The target is bacterial LL-diaminopimelate aminotransferase.

Target sequence: MRATIDYYLENARIIREGLEGAGYKVFGGVNAPYIWLKTPGAMKSWDFFDQLMREAHVVGTPGAGFGAHGEGYFRLTAFATRENTEKAIERIKAGM

Starting antibody Fv, numbered sequentially along VH and along VL: VH: EVQLQQSGAELVKPGASVKLSCKASGYTFTSSHIHWVKQRPGRGLEWIGRIYVKRGYTKYNLKFKSKATLTVDKPSSTAYMQLSSLTSEDSAVYYCARELTSTESEMDYWGQGTTLTVSS VL: QAVVTQESALTTSPGETVTLTCRSSTGAVTTSHYPNWVQEKPRHLFTGLIGGTSNRYPGVPARFSGSLIGNKAALTITGAQTEDEAIYFCALTDNLIDVFGGGTKLTVL

Here is the predicted structure of the unmutated complex.
């Protein structure tokens, strides 16, 4: 149980540092496998969903899916394999 | 006390390369981005790019992507910017600036600037 | 690419309140543009004032405040002082690229 949680928390660190390095403002992902970012500019969370899927092949949860207060935010999860997590971050750094 | 100490003025010939340095002190260097900014008289400020110190990840203004290369040396707490294929258009004052990796922080502390003169 | 526009110059007097603005060519400025303000004093002395729209950095006098007004970011100096005579730049983040405005020269007479 602890070893499985540590695997996903390491994925969360990789995601958080990748997004921070790309210039996103991120929060969470330290003690839980969920990472939040603020969508850039005036971008709606569903528009960011579409861009992320198209350009990085990553699926997350647009903040608008949590109600109006979630608009302008986006959630990623750290439950993928280590390999897929690293690939996703490389795509985000390269294209986005 | 946070400080960003930049290297001294440079006089270089067209076509050469130069490497400017920015030594950080008074805070945890790996908890930051280092930004680089160009200032020419009458032209305001131009953002060149930033480097995420912890992992060395860079983001560039497209205008400077083939001109500038950003690196860090973590043991010395020093950021570098190399400018290549220099022309007179590269003559400017160049600044480094710190951004802490928090959601509310931007470019808070700035270096004193390094003057680069490209002259034949 | 976004163009960030500021007033080229403003004049105020000691004790007065003055507001500098920062506009984006791409539309309304929001908190997700991370508006931030930097002061340039003579001999290339740059100091960050405000980040994240309204967050004053440590050591910055309380007379400086940041906000969004209408579709623009704003820097307000409440009770301007003679040492506030400087050039003020705003910067906005547009698609993870930082873009500076042209700067506002503030004269305090």

Every structure and outcome here is a model's prediction, not an experimental finding.

## Trial 1: VL Ser32

Problem: In CDR-L1, VL Ser32 hydrogen-bonds to the target's loop backbone at Thr39 and Gly41. Is p.Ser32Asn predicted to help or harm binding?

Solution: It is predicted to help, and the variant becomes the running best. Asn32 keeps both bonds, adds one to the backbone of target Gly72 and rests against target Lys38. The longer amide probably bridges two loops where serine reaches only one.

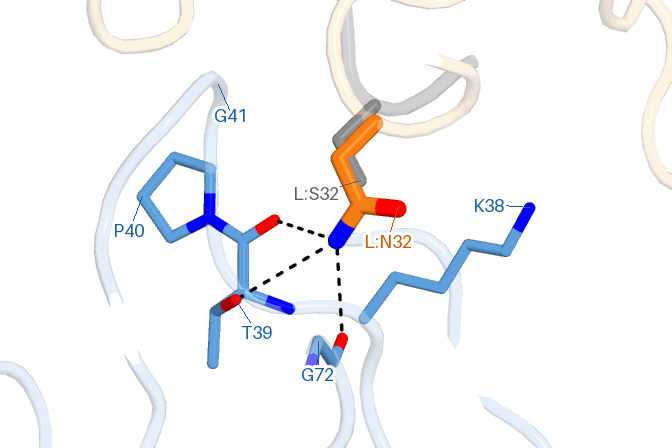
VL p.Ser32Asn, old side chain gray and new orange, with target Lys38 to Gly41 and Gly72 in blue. The close-ups each come from a single predicted structure, whose polar contacts are dashed; the discussion ignores those that don't recur across predictions.

## Trial 2: VH Thr101

Problem: VH Thr101, in CDR-H3, only grazes target Glu20. Should p.Thr101Gly strengthen or weaken binding?

Solution: It is predicted to weaken it and is dropped. Contact with Glu20 stays marginal, while VH Thr103 gains target contacts and VH Glu104 loses one. Glycine may leave the loop too flexible.

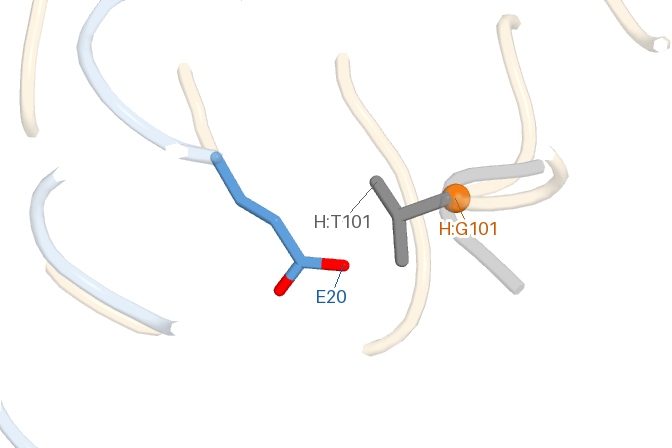
VH p.Thr101Gly beside target Glu20.

## Trial 3: VL Asn32

Problem: VL Asn32 bonds to the target backbone at Thr39, Gly41 and Gly72. Is predicted binding up, down or flat after p.Asn32Asp?

Solution: Sharply down in the prediction, so Asn32 stays. No reliable complex emerges. Aspartate has asparagine's shape but lacks its side-chain hydrogen-bond donor, which the target's backbone carbonyls may need.

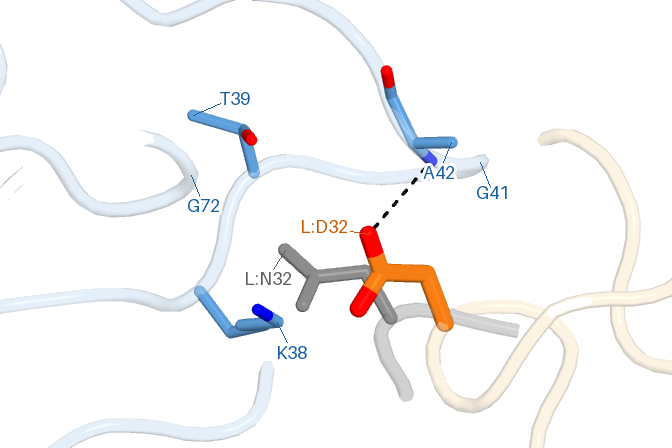
VL p.Asn32Asp with target Lys38, Thr39, Gly41, Ala42 and Gly72.

## Trial 4: VH His33

Problem: VH His33, in CDR-H1, bonds to the backbone of Glu20 and touches Gly21 on a target helix. Does p.His33Pro rate as positive, negative or null for affinity?

Solution: Strongly negative, the model predicts, and histidine is kept. The variant cannot be placed with confidence. Proline cannot supply histidine's hydrogen bond and may also distort the loop.

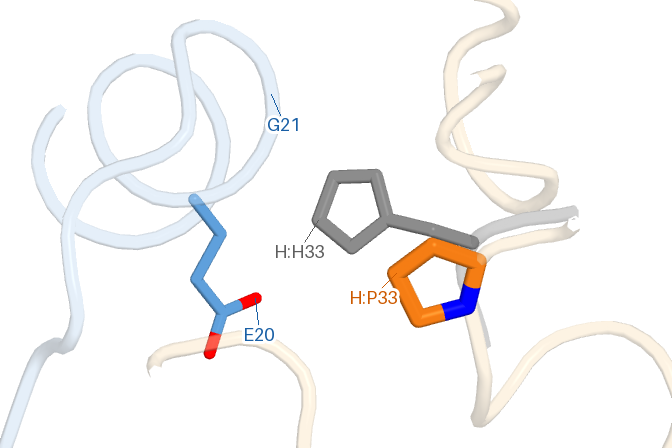
VH p.His33Pro laid onto the earlier pose, with target Glu20 and Gly21.

## Trial 5: VH Thr101

Problem: VH Thr101 sits at the fringe of target Glu20. How does predicted affinity change with p.Thr101Ile?

Solution: Predicted affinity rises, giving a new running best. Ile101 lies against Glu20, and VH Thr103 meets target Phe27. The larger branched side chain probably covers the glutamate's methylene groups better. VH Glu104 loses its salt bridge to target Lys38, as it does with glycine, so that bridge does not explain the opposite outcomes.

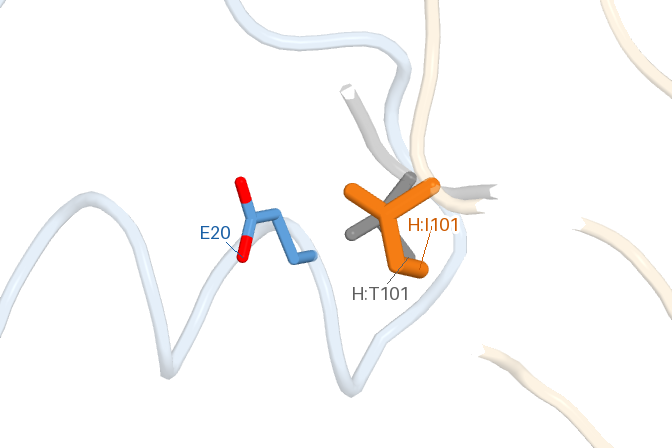
VH p.Thr101Ile beside target Glu20.

## Trial 6: VH Lys59

Problem: VH Lys59, in CDR-H2, hydrogen-bonds to the backbone of target Met96. Would p.Lys59Glu make the binder better?

Solution: Probably not; it looks far worse in the model and is discarded. Its binding position is uncertain. Met96 ends the target chain, and its backbone oxygens plausibly welcome a positive donor and repel a carboxylate.

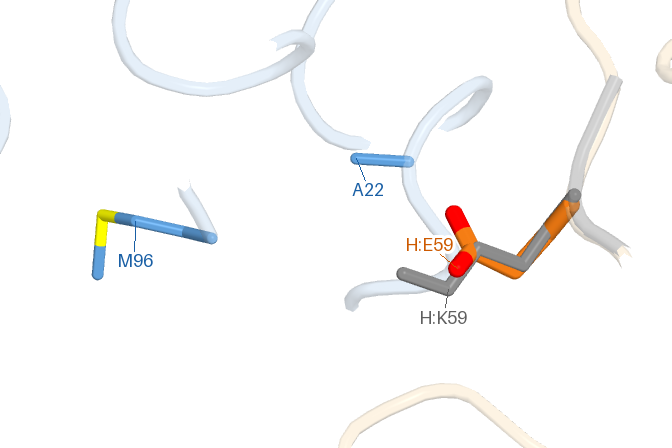
VH p.Lys59Glu superimposed on the earlier pose, with target Ala22 and Met96.

## Trial 7: VL Asn32

Problem: With VH Ile101 now present, VL Asn32 still bonds to target Thr39, Gly41 and Gly72. Is p.Asn32Asp expected to help or harm binding here?

Solution: It is expected to harm it greatly and is again rejected. This time contacts can be read: Asp32 forms a salt bridge with target Lys38 and bonds to the backbone of target Ala42, but loses all three original bonds. The charge pair apparently cannot repay that loss.

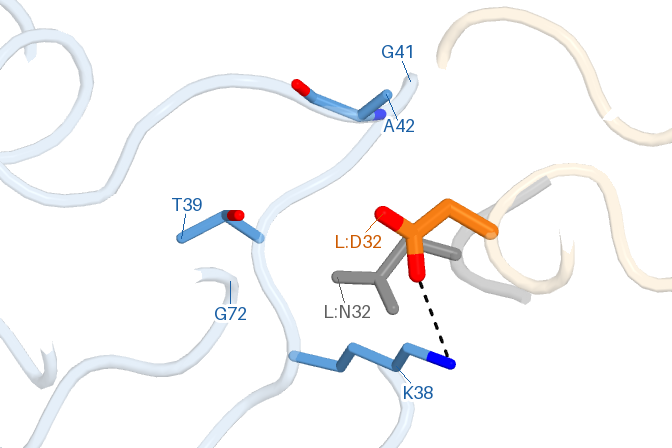
VL p.Asn32Asp among target Lys38, Thr39, Gly41, Ala42 and Gly72.

## Trial 8: VL Asn32

Problem: Besides making its three backbone bonds, VL Asn32 leans on target Lys38 and Gly41. Should the reversion p.Asn32Ser strengthen or weaken binding?

Solution: It is predicted to weaken it, so the running best stands. Serine retains the bonds to target Thr39 and Gly41 but misses Gly72 and Lys38, although VL Thr31 regains a bond to that lysine. Keeping a donor may be why serine costs less than aspartate.

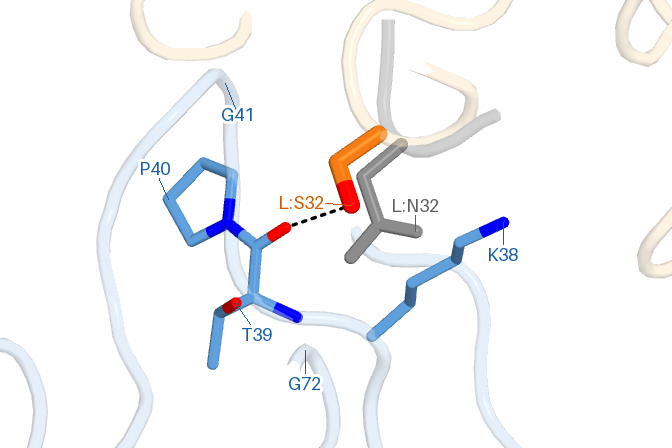
VL p.Asn32Ser with target Lys38 to Gly41 and Gly72.

## Trial 9: VH Tyr52

Problem: VH Tyr52, in CDR-H2, lies across target Glu17, Glu20 and Gly21 and hydrogen-bonds to Glu20. Is binding up, down or flat after p.Tyr52Arg?

Solution: Computed binding is far down, and tyrosine stays. The model finds no convincing arrangement, despite the nearby glutamates. A flat ring may suit the helix surface at glycine better than a flexible, charged chain does.

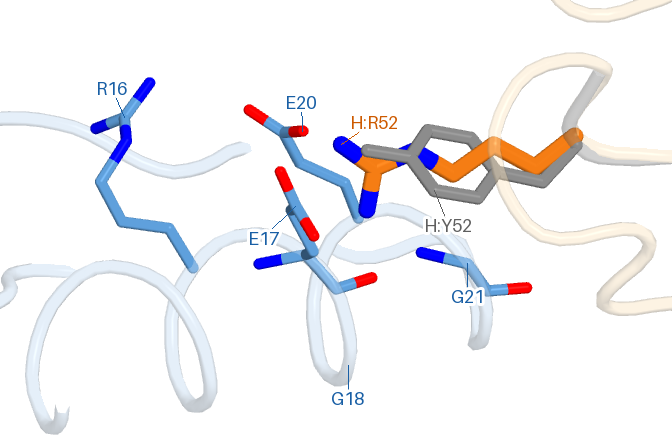
VH p.Tyr52Arg laid onto the earlier pose, with target Arg16, Glu17, Gly18, Glu20 and Gly21.

## Trial 10: VH Tyr52

Problem: VH Tyr52 still covers target Glu17, Glu20 and Gly21. Is p.Tyr52Thr positive, negative or null for affinity?

Solution: Negative, by prediction, and it is not kept. Threonine only brushes Glu20 and Gly21, and VH His33 loses its bond to the target backbone. The side chain seems too short to replace the ring.

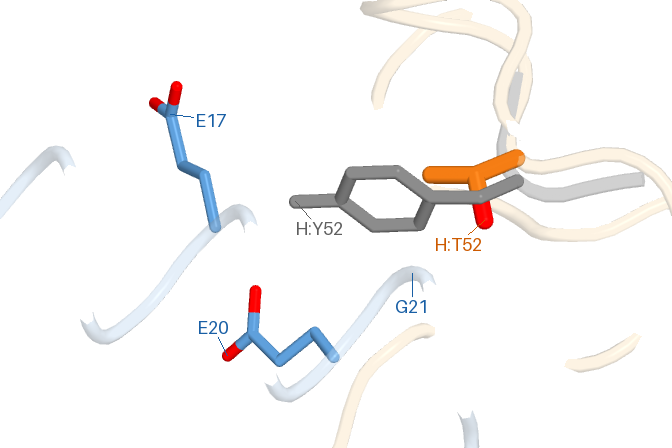
VH p.Tyr52Thr with target Glu17, Glu20 and Gly21.

## Trial 11: VH Ser105

Problem: VH Ser105, in CDR-H3, bonds through its own backbone to Lys25 on a target strand. What happens to predicted affinity with p.Ser105Asn?

Solution: Predicted affinity holds about steady, and the running best keeps serine. Asn105 makes the same bond, probably because a main-chain contact depends little on the side chain.

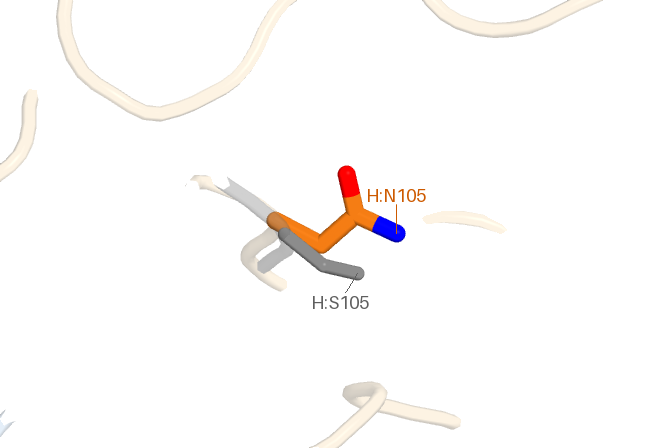
VH p.Ser105Asn, with no target residue near enough to draw.

## Trial 12: VL Asn32

Problem: VL Asn32 touches target Lys38 and bonds to target Thr39, Gly41 and Gly72. Would the similarly sized side chain of p.Asn32Leu improve the binder?

Solution: Probably not; modelled binding is much worse, and asparagine remains. Leucine preserves the packing and the main-chain bond to Gly41, but loses the bonds to Thr39 and Gly72. Filling this space appears insufficient without a side-chain donor.

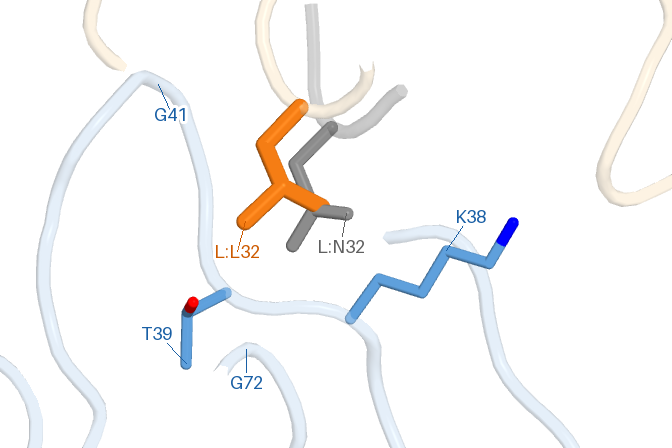
VL p.Asn32Leu with target Lys38, Thr39, Gly41 and Gly72.

## Trial 13: VL His33

Problem: VL His33, in CDR-L1, rests on the target loop at Gly41 and Ala42. Does p.His33Tyr help or harm predicted binding?

Solution: It helps in the prediction and joins the running best. Tyr33 touches the same two residues, perhaps covering them better with its larger ring. Changes elsewhere are mixed: for example, VL Thr31 gains a bond to target Lys38, while VH Tyr52 loses its hold on target Glu20. The contacts alone do not explain the gain.

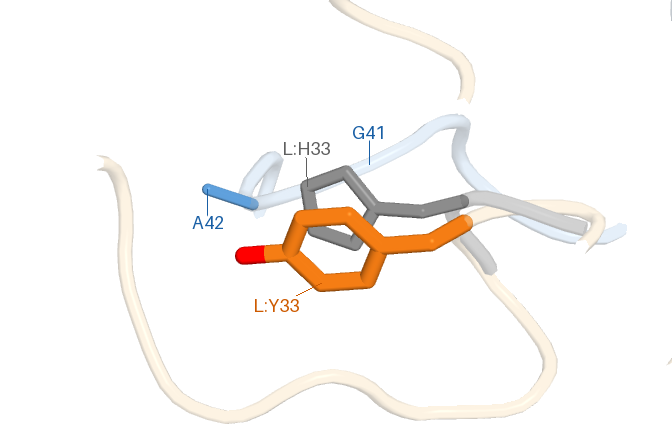
VL p.His33Tyr beside target Gly41 and Ala42.

## Trial 14: VH Arg50

Problem: VH Arg50, in CDR-H2, hydrogen-bonds to the backbone of target Ala22, at the end of a helix. Should p.Arg50Ile strengthen or weaken binding?

Solution: It is predicted to weaken it severely and is set aside. No trustworthy binding geometry results. Arginine probably satisfies an exposed carbonyl at the helix end, which short, nonpolar isoleucine cannot do.

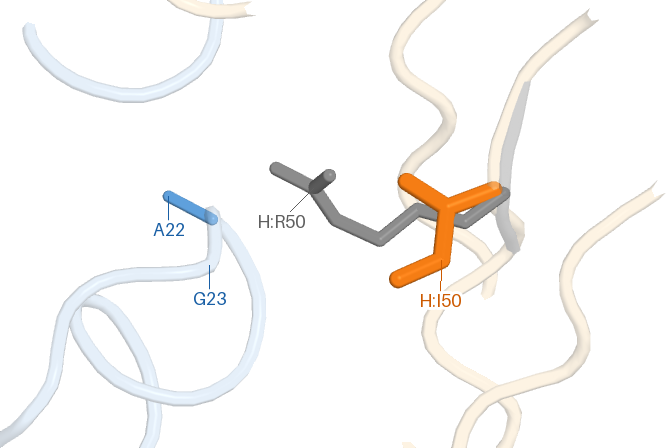
VH p.Arg50Ile superimposed on the earlier pose, with target Ala22 and Gly23.

## Trial 15: VH Tyr57

Problem: VH Tyr57, in CDR-H2, sits against target Gly21 and Lys93. Is binding up, down or flat after p.Tyr57Arg?

Solution: Predicted binding is roughly flat, so tyrosine is retained. Arginine loses Gly21 and still touches Lys93, bringing two positive charges together. The contacts do not show why this is tolerated.

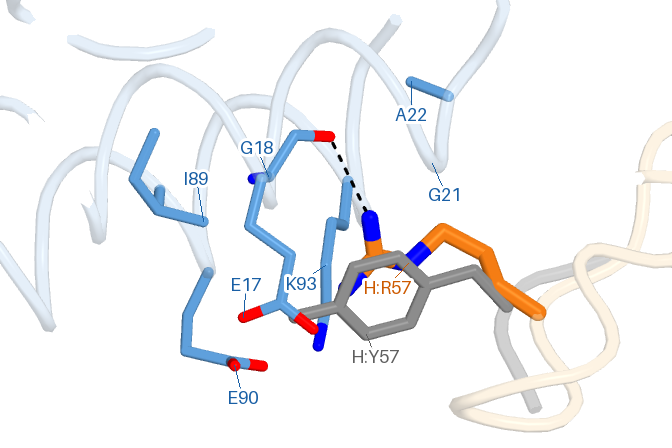
VH p.Tyr57Arg with target residues including Glu17, Gly21, Glu90 and Lys93.

## Trial 16: VL Leu96

Problem: VL Leu96, in CDR-L3, nestles against target Gly23, Tyr24 and Pro40. Is p.Leu96Trp positive, negative or null for affinity?

Solution: Strongly negative, as computed, and leucine stays. Tryptophan bonds to target Tyr24 and reaches target Met43, Phe48, Gln51 and Met96, but leaves Gly23. Meanwhile VL Tyr34 and VL Thr93 lose contact with target Pro40. The bulky ring may gain its contacts by wedging its neighbours away from the target.

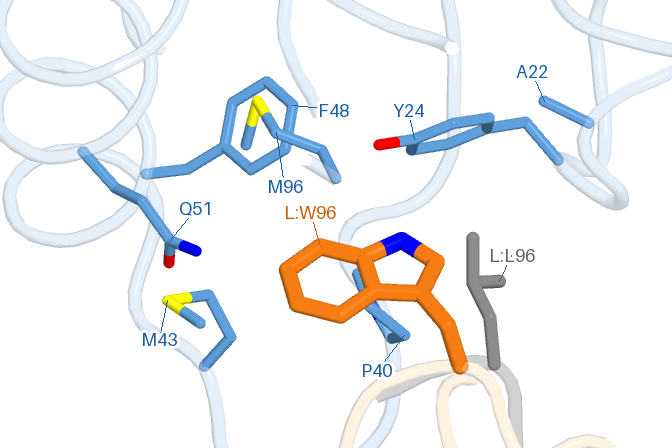
VL p.Leu96Trp with target residues including Tyr24, Pro40, Met43, Phe48 and Gln51.

## What the target wants

The best design overall carries VH p.Thr101Ile and VL p.Ser32Asn/p.His33Tyr, and is predicted to bind far better than the starting design.

Final sequence: VH: EVQLQQSGAELVKPGASVKLSCKASGYTFTSSHIHWVKQRPGRGLEWIGRIYVKRGYTKYNLKFKSKATLTVDKPSSTAYMQLSSLTSEDSAVYYCARELISTESEMDYWGQGTTLTVSS VL: QAVVTQESALTTSPGETVTLTCRSSTGAVTTNYYPNWVQEKPRHLFTGLIGGTSNRYPGVPARFSGSLIGNKAALTITGAQTEDEAIYFCALTDNLIDVFGGGTKLTVL

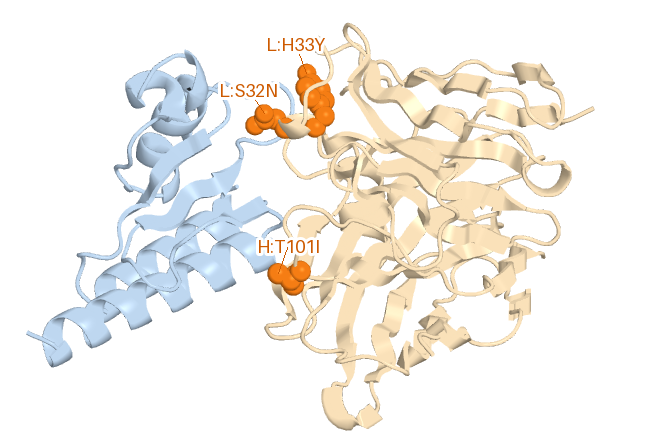
The final complex, target pale blue and binder pale orange, with the substituted side chains as orange spheres.

The predictions favor side chains that can donate hydrogen bonds to the target's exposed backbone. VL Asn32 serves target Thr39 and Gly72, while VH His33, Arg50 and Lys59 serve target Glu20, Ala22 and Met96, respectively. Salt bridges from VH Lys54 and Arg55 to target Glu17, and from VH Glu99 and Glu106 to target Lys25, also appear in the final model, though no trial tests them.

Around these bonds, the predictions favor well-fitted packing: tyrosine at VH 52 and VL 33, each over a target glycine, a branched hydrophobic residue at VH 101, and a medium-sized one at VL 96. VH 57 and VH 105 each tolerate the one substitution tried.

They disfavor replacing the donors with acidic or nonpolar residues, removing the ring at VH 52, trimming VH 101 to glycine, and enlarging VL 96 to tryptophan. A new salt bridge or a wider reach appears to be a poor trade when it displaces the existing backbone bonds and packing.